# Mutating a minibinder against a GFA family protein

The binder covered a patch of β-strands and adjoining loops on its target, a GFA family protein. Hydrophobic side chains ran across this surface, with charged residues around them. The starting design was a helical minibinder of 78 residues.

Target sequence: MRTRRVSVIFGGEEMEIHEGGCLCGQVRFRTAGQPLRVTICHCRFCQKATGSAYMVEPIFNAGDLAITAGAPKTFDRVSEGSGQAVHVHFCARCGTKLWLSFDRFADVVGVYAGVFDDPCWFEISPATARHIFVDAAREDSVLPPGFPVYRQHAVTNDGAPCEATVHDGFHLVGRGGR

Starting binder sequence: NDPEIAKDVRHLLDVLKVTLKKVVEGKKNGMDPAEVKKKKQDIINAIKQIMRQAGDDAKKDPEVKALVKELKALLKKL

The predicted pose of the binder on its target:
Amino acid sequence: MRTRRVSVIFGGEEMEIHEGGCLCGQVRFRTAGQPLRVTICHCRFCQKATGSAYMVEPIFNAGDLAITAGAPKTFDRVSEGSGQAVHVHFCARCGTKLWLSFDRFADVVGVYAGVFDDPCWFEISPATARHIFVDAAREDSVLPPGFPVYRQHAVTNDGAPCEATVHDGFHLVGRGGR
Amino acid sequence: NDPEIAKDVRHLLDVLKVTLKKVVEGKKNGMDPAEVKKKKQDIINAIKQIMRQAGDDAKKDPEVKALVKELKALLKKL
């Protein structure tokens, strides 16, 4: 994978550029810096949006993502929970979903992790990532030890942090309650 | 090689431009003056680091020149 050739310290941290794009190559993008956090979301919207069991979603400031080739199309979905629109950005030629933007959280974007050229460039660890909406997870899901886990949102309606569950071992979501 | 360095320089300067626009808007909206001063200095230092690494070809690149000009104009607003 390509290594960045220019190194910059900003606010005490190294600035990094990481590139990604769709399967057909028509839409390209880059991000700057580390993700603010990595959200592993098991909600039904994320399951349908990915066609998978959950979304691995590195979150960036919206200004840290830039299109470098082509242009994505958007699909707008009103969230049943919040009533606010979520925008799915995707390649109209090949269908690859690239990132989410949100009317409720206009300052950030959530990238579909698998569209980065280097799939391992950002860390997924208990310090950087959390599992949310595990109440909606497939009952055969196995949650890793050490990660913050939330039944639903990680914050209350008034913005205060919710209490995370942290498992000491691998945790089977649905089978443990049967 | 030189084309890839110019690309990195352009991307990093563009990130700083976006960041600087947020600081300008924050100042208009009452951001703490000490925070404005710190962020301004961090941006200036980052531009210096980028330009030290740029090499002659990247410094002559028209997009790099345009970005530096825009950054200087935005910095005057702080």

Binder helix 1 laid Leu12, Val15 and Leu16 over a surface formed by target Val6, Phe10, Met15, Ile17 and Ala32. Helix 2 followed the target strand carrying Val8, Ile9 and Phe10.

All structures described here, and all gains, losses and ties in binding, were computational estimates rather than measurements. Each mutant was made from the best binder so far, called the baseline, and compared with it.

## 1. Gln49Glu + Ile50Leu

The binder bearing Gln49Glu + Ile50Leu was predicted to stick to the target less well than the baseline. On helix 2, Gln49 had hydrogen-bonded to the backbone of target Ile9, and both original residues had rested against target Val8. The mutant could not be placed reliably. Glutamate lacks glutamine's side-chain hydrogen-bond donor, which may have mattered, but neither mutation was tested alone.

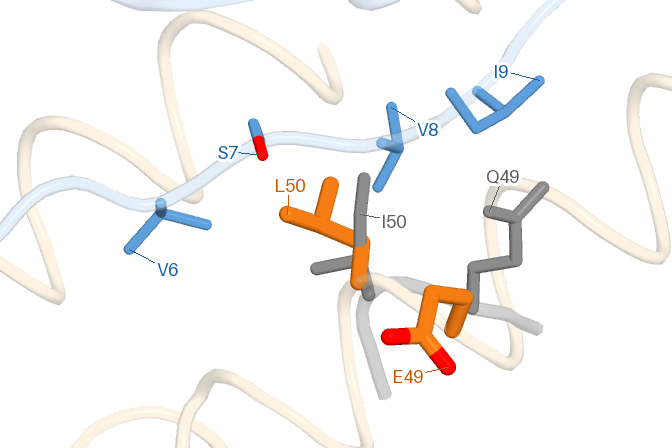
Gln49Glu + Ile50Leu near target Val6, Ser7, Val8 and Ile9, with old side chains in gray, new ones in orange and target residues in blue. Each close-up shows one of several predicted models, with close polar atoms joined by dashes; the description keeps to bonds found in a majority of the models.

## 2. His11Phe

For predicted binding, His11Phe was highly beneficial. On helix 1, histidine had touched target Ile17 and Arg30; phenylalanine kept these and also reached target Thr31, Ala32 and Ala66. The larger, nonpolar ring probably fitted this largely hydrophobic patch more fully. Nearby, binder Asp8 gained a salt bridge to target Arg30, while binder Lys7 lost its bridge to target Glu19. This mutant became the baseline.

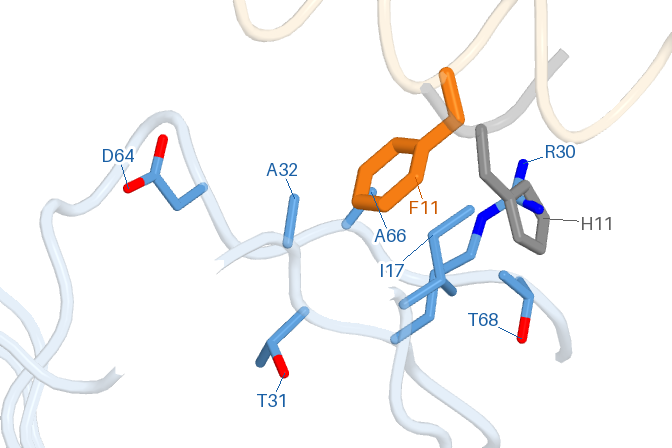
His11Phe among target Ile17, Arg30, Thr31, Ala32 and Ala66.

## 3. Pro3Ile + Glu4Met + Asp8Glu

Pro3Ile + Glu4Met + Asp8Glu greatly weakened computed affinity. Binder Asp8 had formed salt bridges with target Arg2 and Arg30. The longer glutamate paired with target Arg4 instead and came close to the like charge of target Glu19. Binder Met4 left target Arg2 for Val6, and binder Ile3 made a new backbone hydrogen bond to target Arg4. Charge repulsion and the loss of packing by binder Ile5, Leu12 and Gln53 on target Val6 may have outweighed the new contacts.

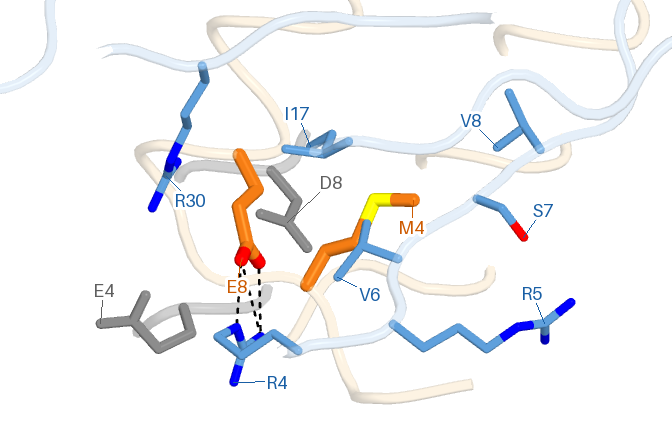
Asp8Glu and Glu4Met near target Arg4, Val6, Ile17 and Arg30.

## 4. Lys7His + Phe11Tyr

With Lys7His + Phe11Tyr, the binder was expected to hold the target far less well than the baseline. Binder Lys7 had only grazed target Arg30, whereas Phe11 had been well seated, and the mutant gave no dependable bound structure. Tyrosine's hydroxyl may have been costly to bury, although the histidine could also have contributed.

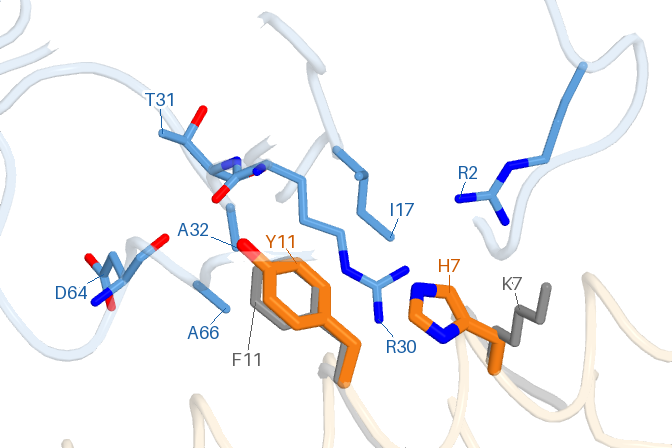
Phe11Tyr and Lys7His, overlaid on the earlier design's pose, near target Ile17, Arg30, Ala32 and Ala66.

## 5. Glu63Thr

For modelled binding, Glu63Thr was about neutral. This position lay on binder helix 4, where neither side chain kept any lasting contact with the target, so little change was plausible. The mutation was not carried forward.

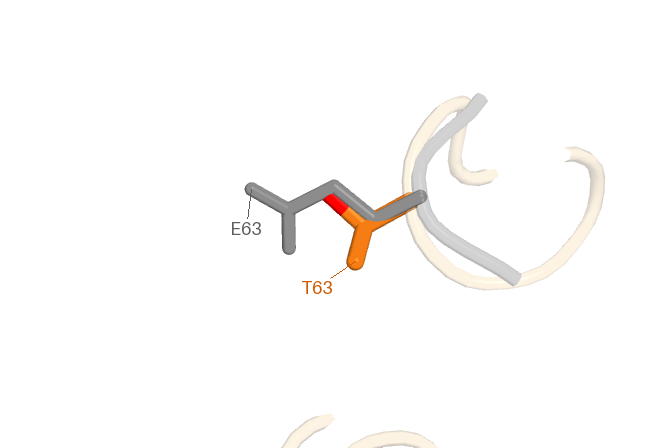
Glu63Thr, with no target residue near enough to be drawn.

## 6. Ala46Val

Ala46Val sharply lowered predicted affinity. On helix 2, alanine had only brushed target Val8 and Phe10, and valine packed against both. However, binder Leu16 lost contact with target Phe10, and binder Ile50 with target Val8. In this baseline, the branched side chain seems to have made its contacts at its neighbours' expense.

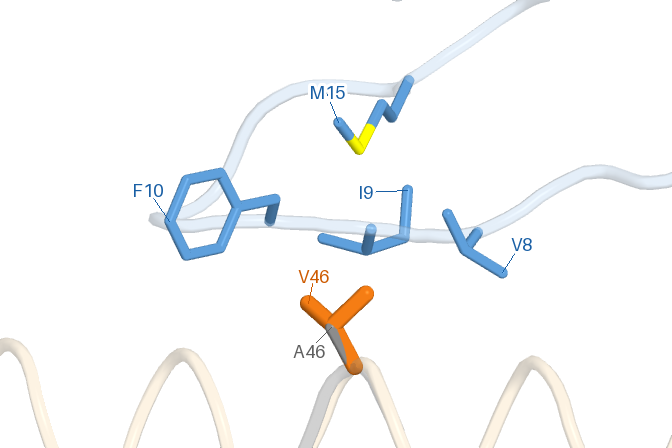
Ala46Val beside target Val8, Ile9, Phe10 and Met15.

## 7. Ile5Glu + Asp8Trp + Ile43Asn

The binder carrying Ile5Glu + Asp8Trp + Ile43Asn was predicted to bind far worse than the baseline. Binder Ile5 had lain against target Arg4 and Val6, Asp8 had paired with target Arg2 and Arg30, and Ile43 had touched target Phe10. No trustworthy pose emerged. Making hydrophobic contact residues polar and removing an acid beside arginines could each have done harm.

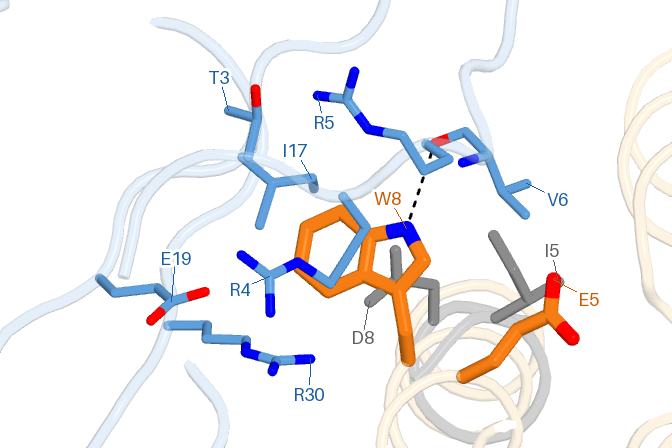
Asp8Trp and Ile5Glu near target Arg4, Arg5, Val6, Ile17 and Arg30.

## 8. Phe11Arg + Lys22Arg + Ala46Gly

For computed binding, Phe11Arg + Lys22Arg + Ala46Gly was severely detrimental. In the baseline, Phe11 had covered the patch around target Ala32, Lys22 had hydrogen-bonded to target Asn61, and Ala46 had sat at the edge of target Val8 and Phe10. The mutant's placement was uncertain. A charge on the nonpolar patch and a helix-loosening glycine were both plausible causes, but their effects could not be separated.

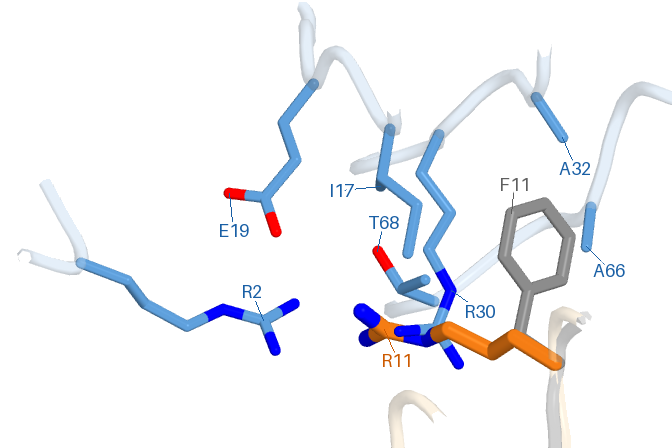
Phe11Arg, overlaid on the earlier design's pose, near target Ile17, Glu19, Arg30, Ala32 and Ala66.

## 9. Lys7Ser + Ile43Phe

Lys7Ser + Ile43Phe improved predicted affinity. Binder Ser7 hydrogen-bonded to target Arg30, which the like-charged lysine had hardly reached, although binder Asp8 lost its salt bridge to that arginine. On helix 2, Phe43 met target Phe10 as isoleucine had, now pairing aromatic side chains. Either mutation may have supplied the gain, and both entered the baseline.

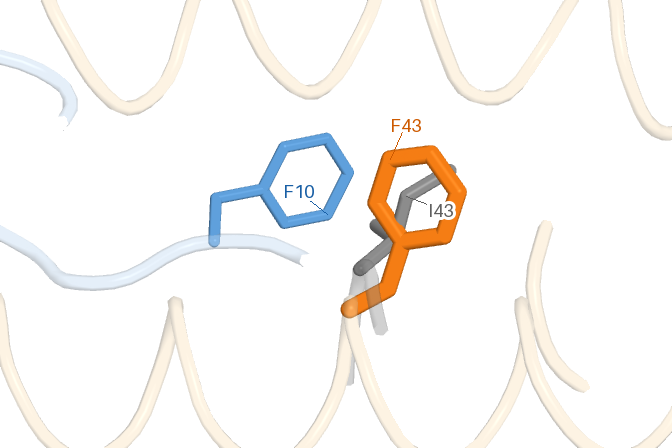
Ile43Phe next to target Phe10.

## 10. Pro3Ile + Thr19Lys + Ala46Val

The binder bearing Pro3Ile + Thr19Lys + Ala46Val was modelled as sticking better than the baseline. On helix 1, Thr19 had made only glancing contact with target Phe10 and Asp64, whereas the longer, positive lysine formed a salt bridge with Asp64. Binder Val46 added target Val8 to alanine's contact with Phe10, and position 3 had no steady partner before or after.

Ala46Val had been damaging alone in mutant 6, but here its neighbours kept their contacts. The changed surroundings, including binder Phe43, may have accommodated it, or the salt bridge may have offset its cost. All three mutations were carried forward.

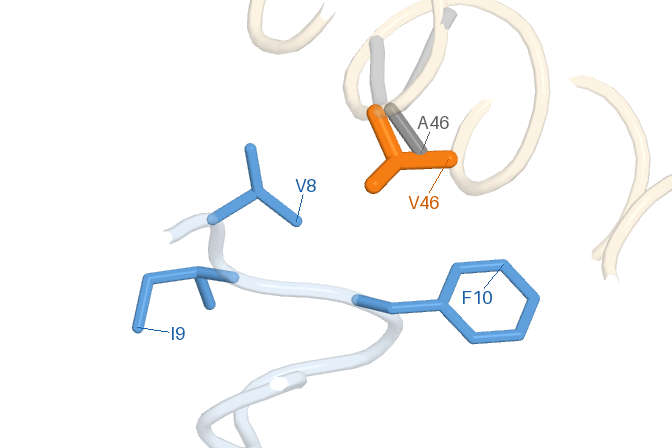
Ala46Val beside target Val8, Ile9 and Phe10.

## 11. Ile5Trp

For predicted binding, Ile5Trp was detrimental. Near the start of helix 1, isoleucine had fitted against target Arg4, Arg5 and Val6, and tryptophan let go of Arg5. Binder Asp8 traded its salt bridge to target Arg5 for one to Arg30, and hydrogen bonds to target Arg2 and Val6 disappeared. The bulky ring probably disturbed the polar network along this target loop.

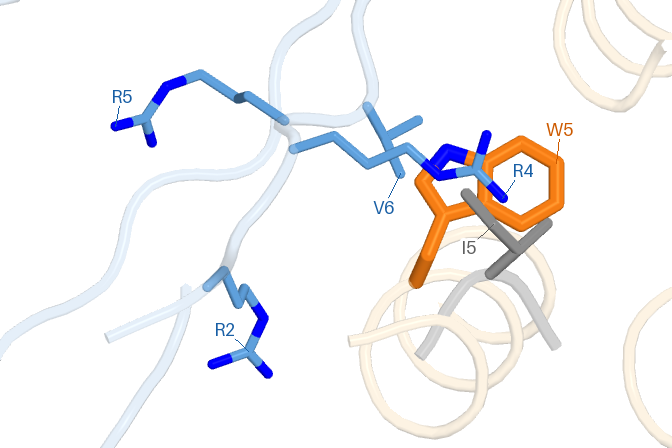
Ile5Trp near target Arg2, Arg4, Arg5 and Val6.

## 12. Phe11Trp + Gln49Arg

Phe11Trp + Gln49Arg greatly reduced expected affinity. Binder Trp11 kept phenylalanine's partners and added target Asp64, while Arg49 preserved glutamine's contacts with target Val8 and Ile9. Elsewhere, binder Val15 lost target Asp64 and binder Asp42 lost target Gly11. Crowding by the larger ring was possible, but the contacts did not explain so large a drop.

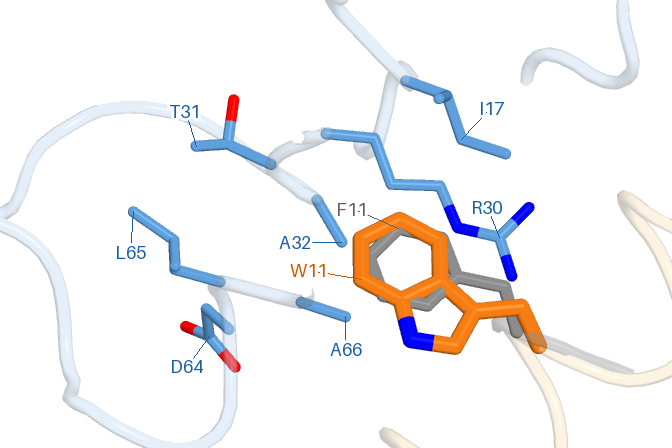
Phe11Trp among target Ile17, Arg30, Ala32, Asp64 and Ala66.

## 13. Glu4Met

With Glu4Met, the binder was predicted to hold the target about as well as the baseline. Binder Glu4 had made a salt bridge and a backbone hydrogen bond with target Arg2; methionine leaned on target Val6 instead. Binder Ile5 lost its packing on that loop, while binder Asn1 and Asp2 gained hydrogen bonds to target Ser7 and Arg5, respectively. These changes apparently cancelled out, and Glu4 was retained.

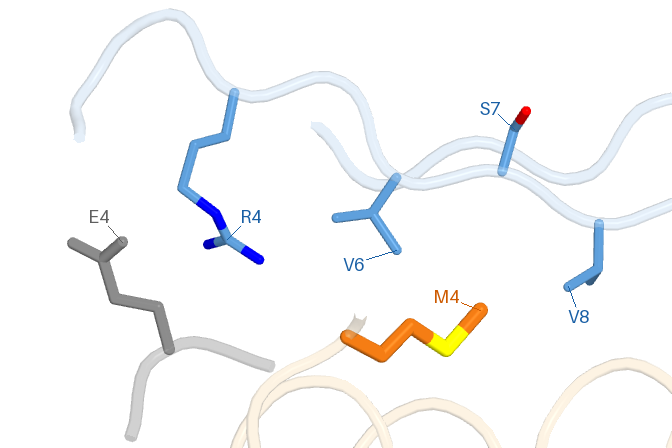
Glu4Met, with the old binder overlaid on the new pose, near target Arg4, Val6, Ser7 and Val8.

## 14. Phe11Trp + Lys19Phe

For modelled binding, Phe11Trp + Lys19Phe was very harmful. The mutations enlarged the ring facing target Ala32 and Ala66 and removed the charge paired with target Asp64. No reliable complex was obtained, so the new contacts were unknown. Both mutants containing Trp11 fared badly, which cast suspicion on it without isolating it.

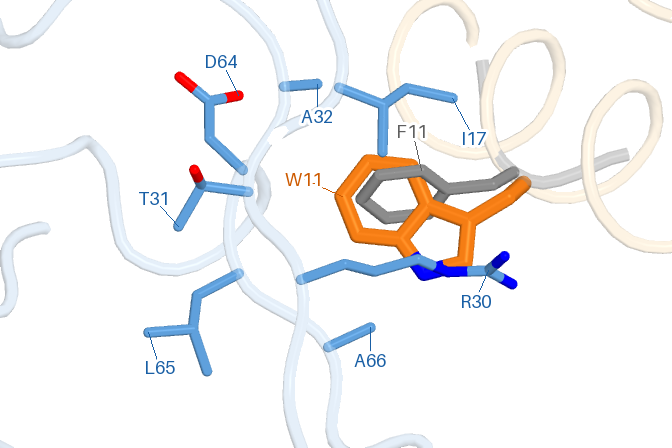
Phe11Trp, overlaid on the earlier design's pose, near target Ile17, Arg30, Ala32, Asp64 and Ala66.

## 15. Ser7Trp

Ser7Trp weakened computed affinity. The binder's serine had hydrogen-bonded to target Arg30, which tryptophan merely skimmed, and binder Ile5 lost contact with target Arg5. The added bulk seemingly offered little to replace the hydrogen bond.

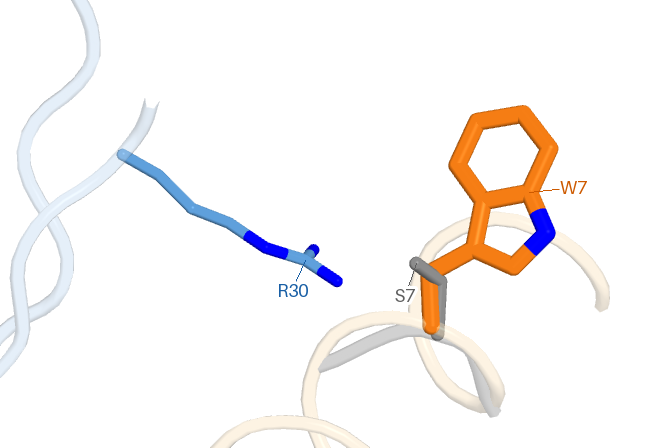
Ser7Trp beside target Arg30.

## 16. Phe11Val

The binder carrying Phe11Val was expected to stick far less well than the baseline. Valine still touched target Ile17 and Arg30 but, like the original histidine, fell short of Thr31, Ala32 and Ala66. Binder Glu4 and Ile5 also lost contacts, and binder Asp8 came near the like-charged target Glu19. This single mutation suggested that position 11 needed reach as well as hydrophobicity.

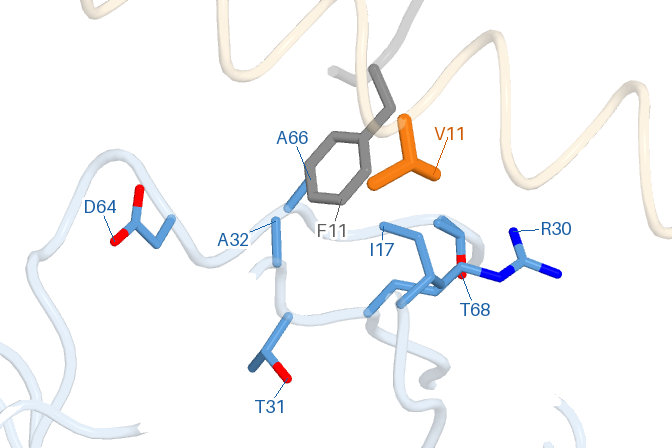
Phe11Val among target Ile17, Arg30, Thr31, Ala32 and Ala66.

## 17. Ser7Tyr

For predicted binding, Ser7Tyr was unfavorable. Tyrosine replaced serine's hydrogen bond to target Arg30 with a marginal contact, and nothing else changed at the interface. Although it also carried a hydroxyl, its ring probably held that group too far out to serve the same role.

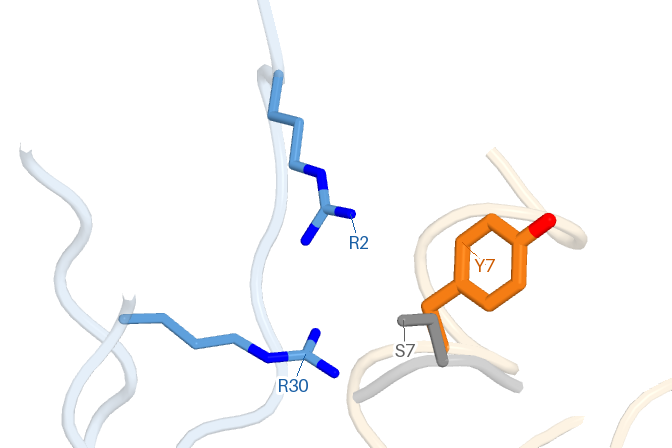
Ser7Tyr near target Arg2 and Arg30.

## The best design

Mutant 10 was the best overall and was predicted to bind far better than the starting design. It carried Pro3Ile + Lys7Ser + His11Phe + Thr19Lys + Ile43Phe + Ala46Val.

Final binder sequence: NDIEIASDVRFLLDVLKVKLKKVVEGKKNGMDPAEVKKKKQDFINVIKQIMRQAGDDAKKDPEVKALVKELKALLKKL

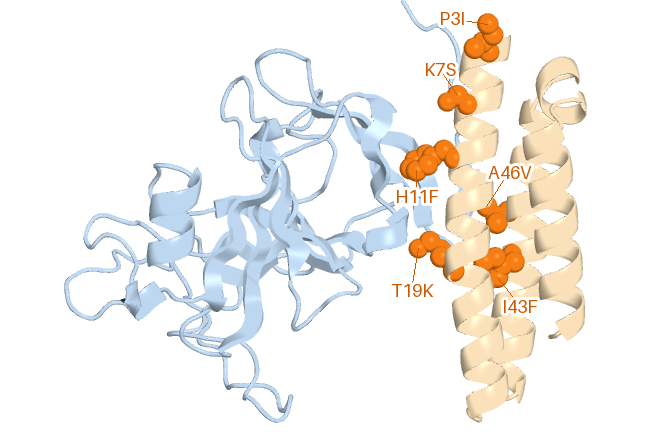
The whole final complex, with the target in pale blue, the binder in pale orange and side chains that differ from the start as orange spheres.

## What this target wanted from a binder

Most clearly, the predictions favored phenylalanine at binder position 11, spanning target Ile17, Arg30, Thr31, Ala32 and Ala66. Binder Leu12, Val15 and Leu16, which were never varied, continued the hydrophobic face over target Met15. On helix 2, nonpolar Phe43, Val46 and Ile50 covered target Val8 and Phe10, while Gln49 and Gln53 hydrogen-bonded to the target backbone. Phe43 was never tested alone, and Val46 appeared in an improved design only alongside other mutations.

Around this core, the predictions favored complementary polar residues on the binder: a small hydrogen-bonding side chain at position 7 for target Arg30, aspartate at 8 for target Arg2 and Arg5, and lysine at 19 for target Asp64. The evidence for the last two came only from combined mutations. Binder positions 4 and 63 tolerated the substitutions tried alone.

The models argued against histidine or valine at binder position 11, large aromatics at 7, and tryptophan in place of Ile5. Tyrosine, tryptophan and arginine at 11 also looked best avoided, though each was tried only in combination. Added bulk was generally disfavored where it cost neighbouring residues their contacts.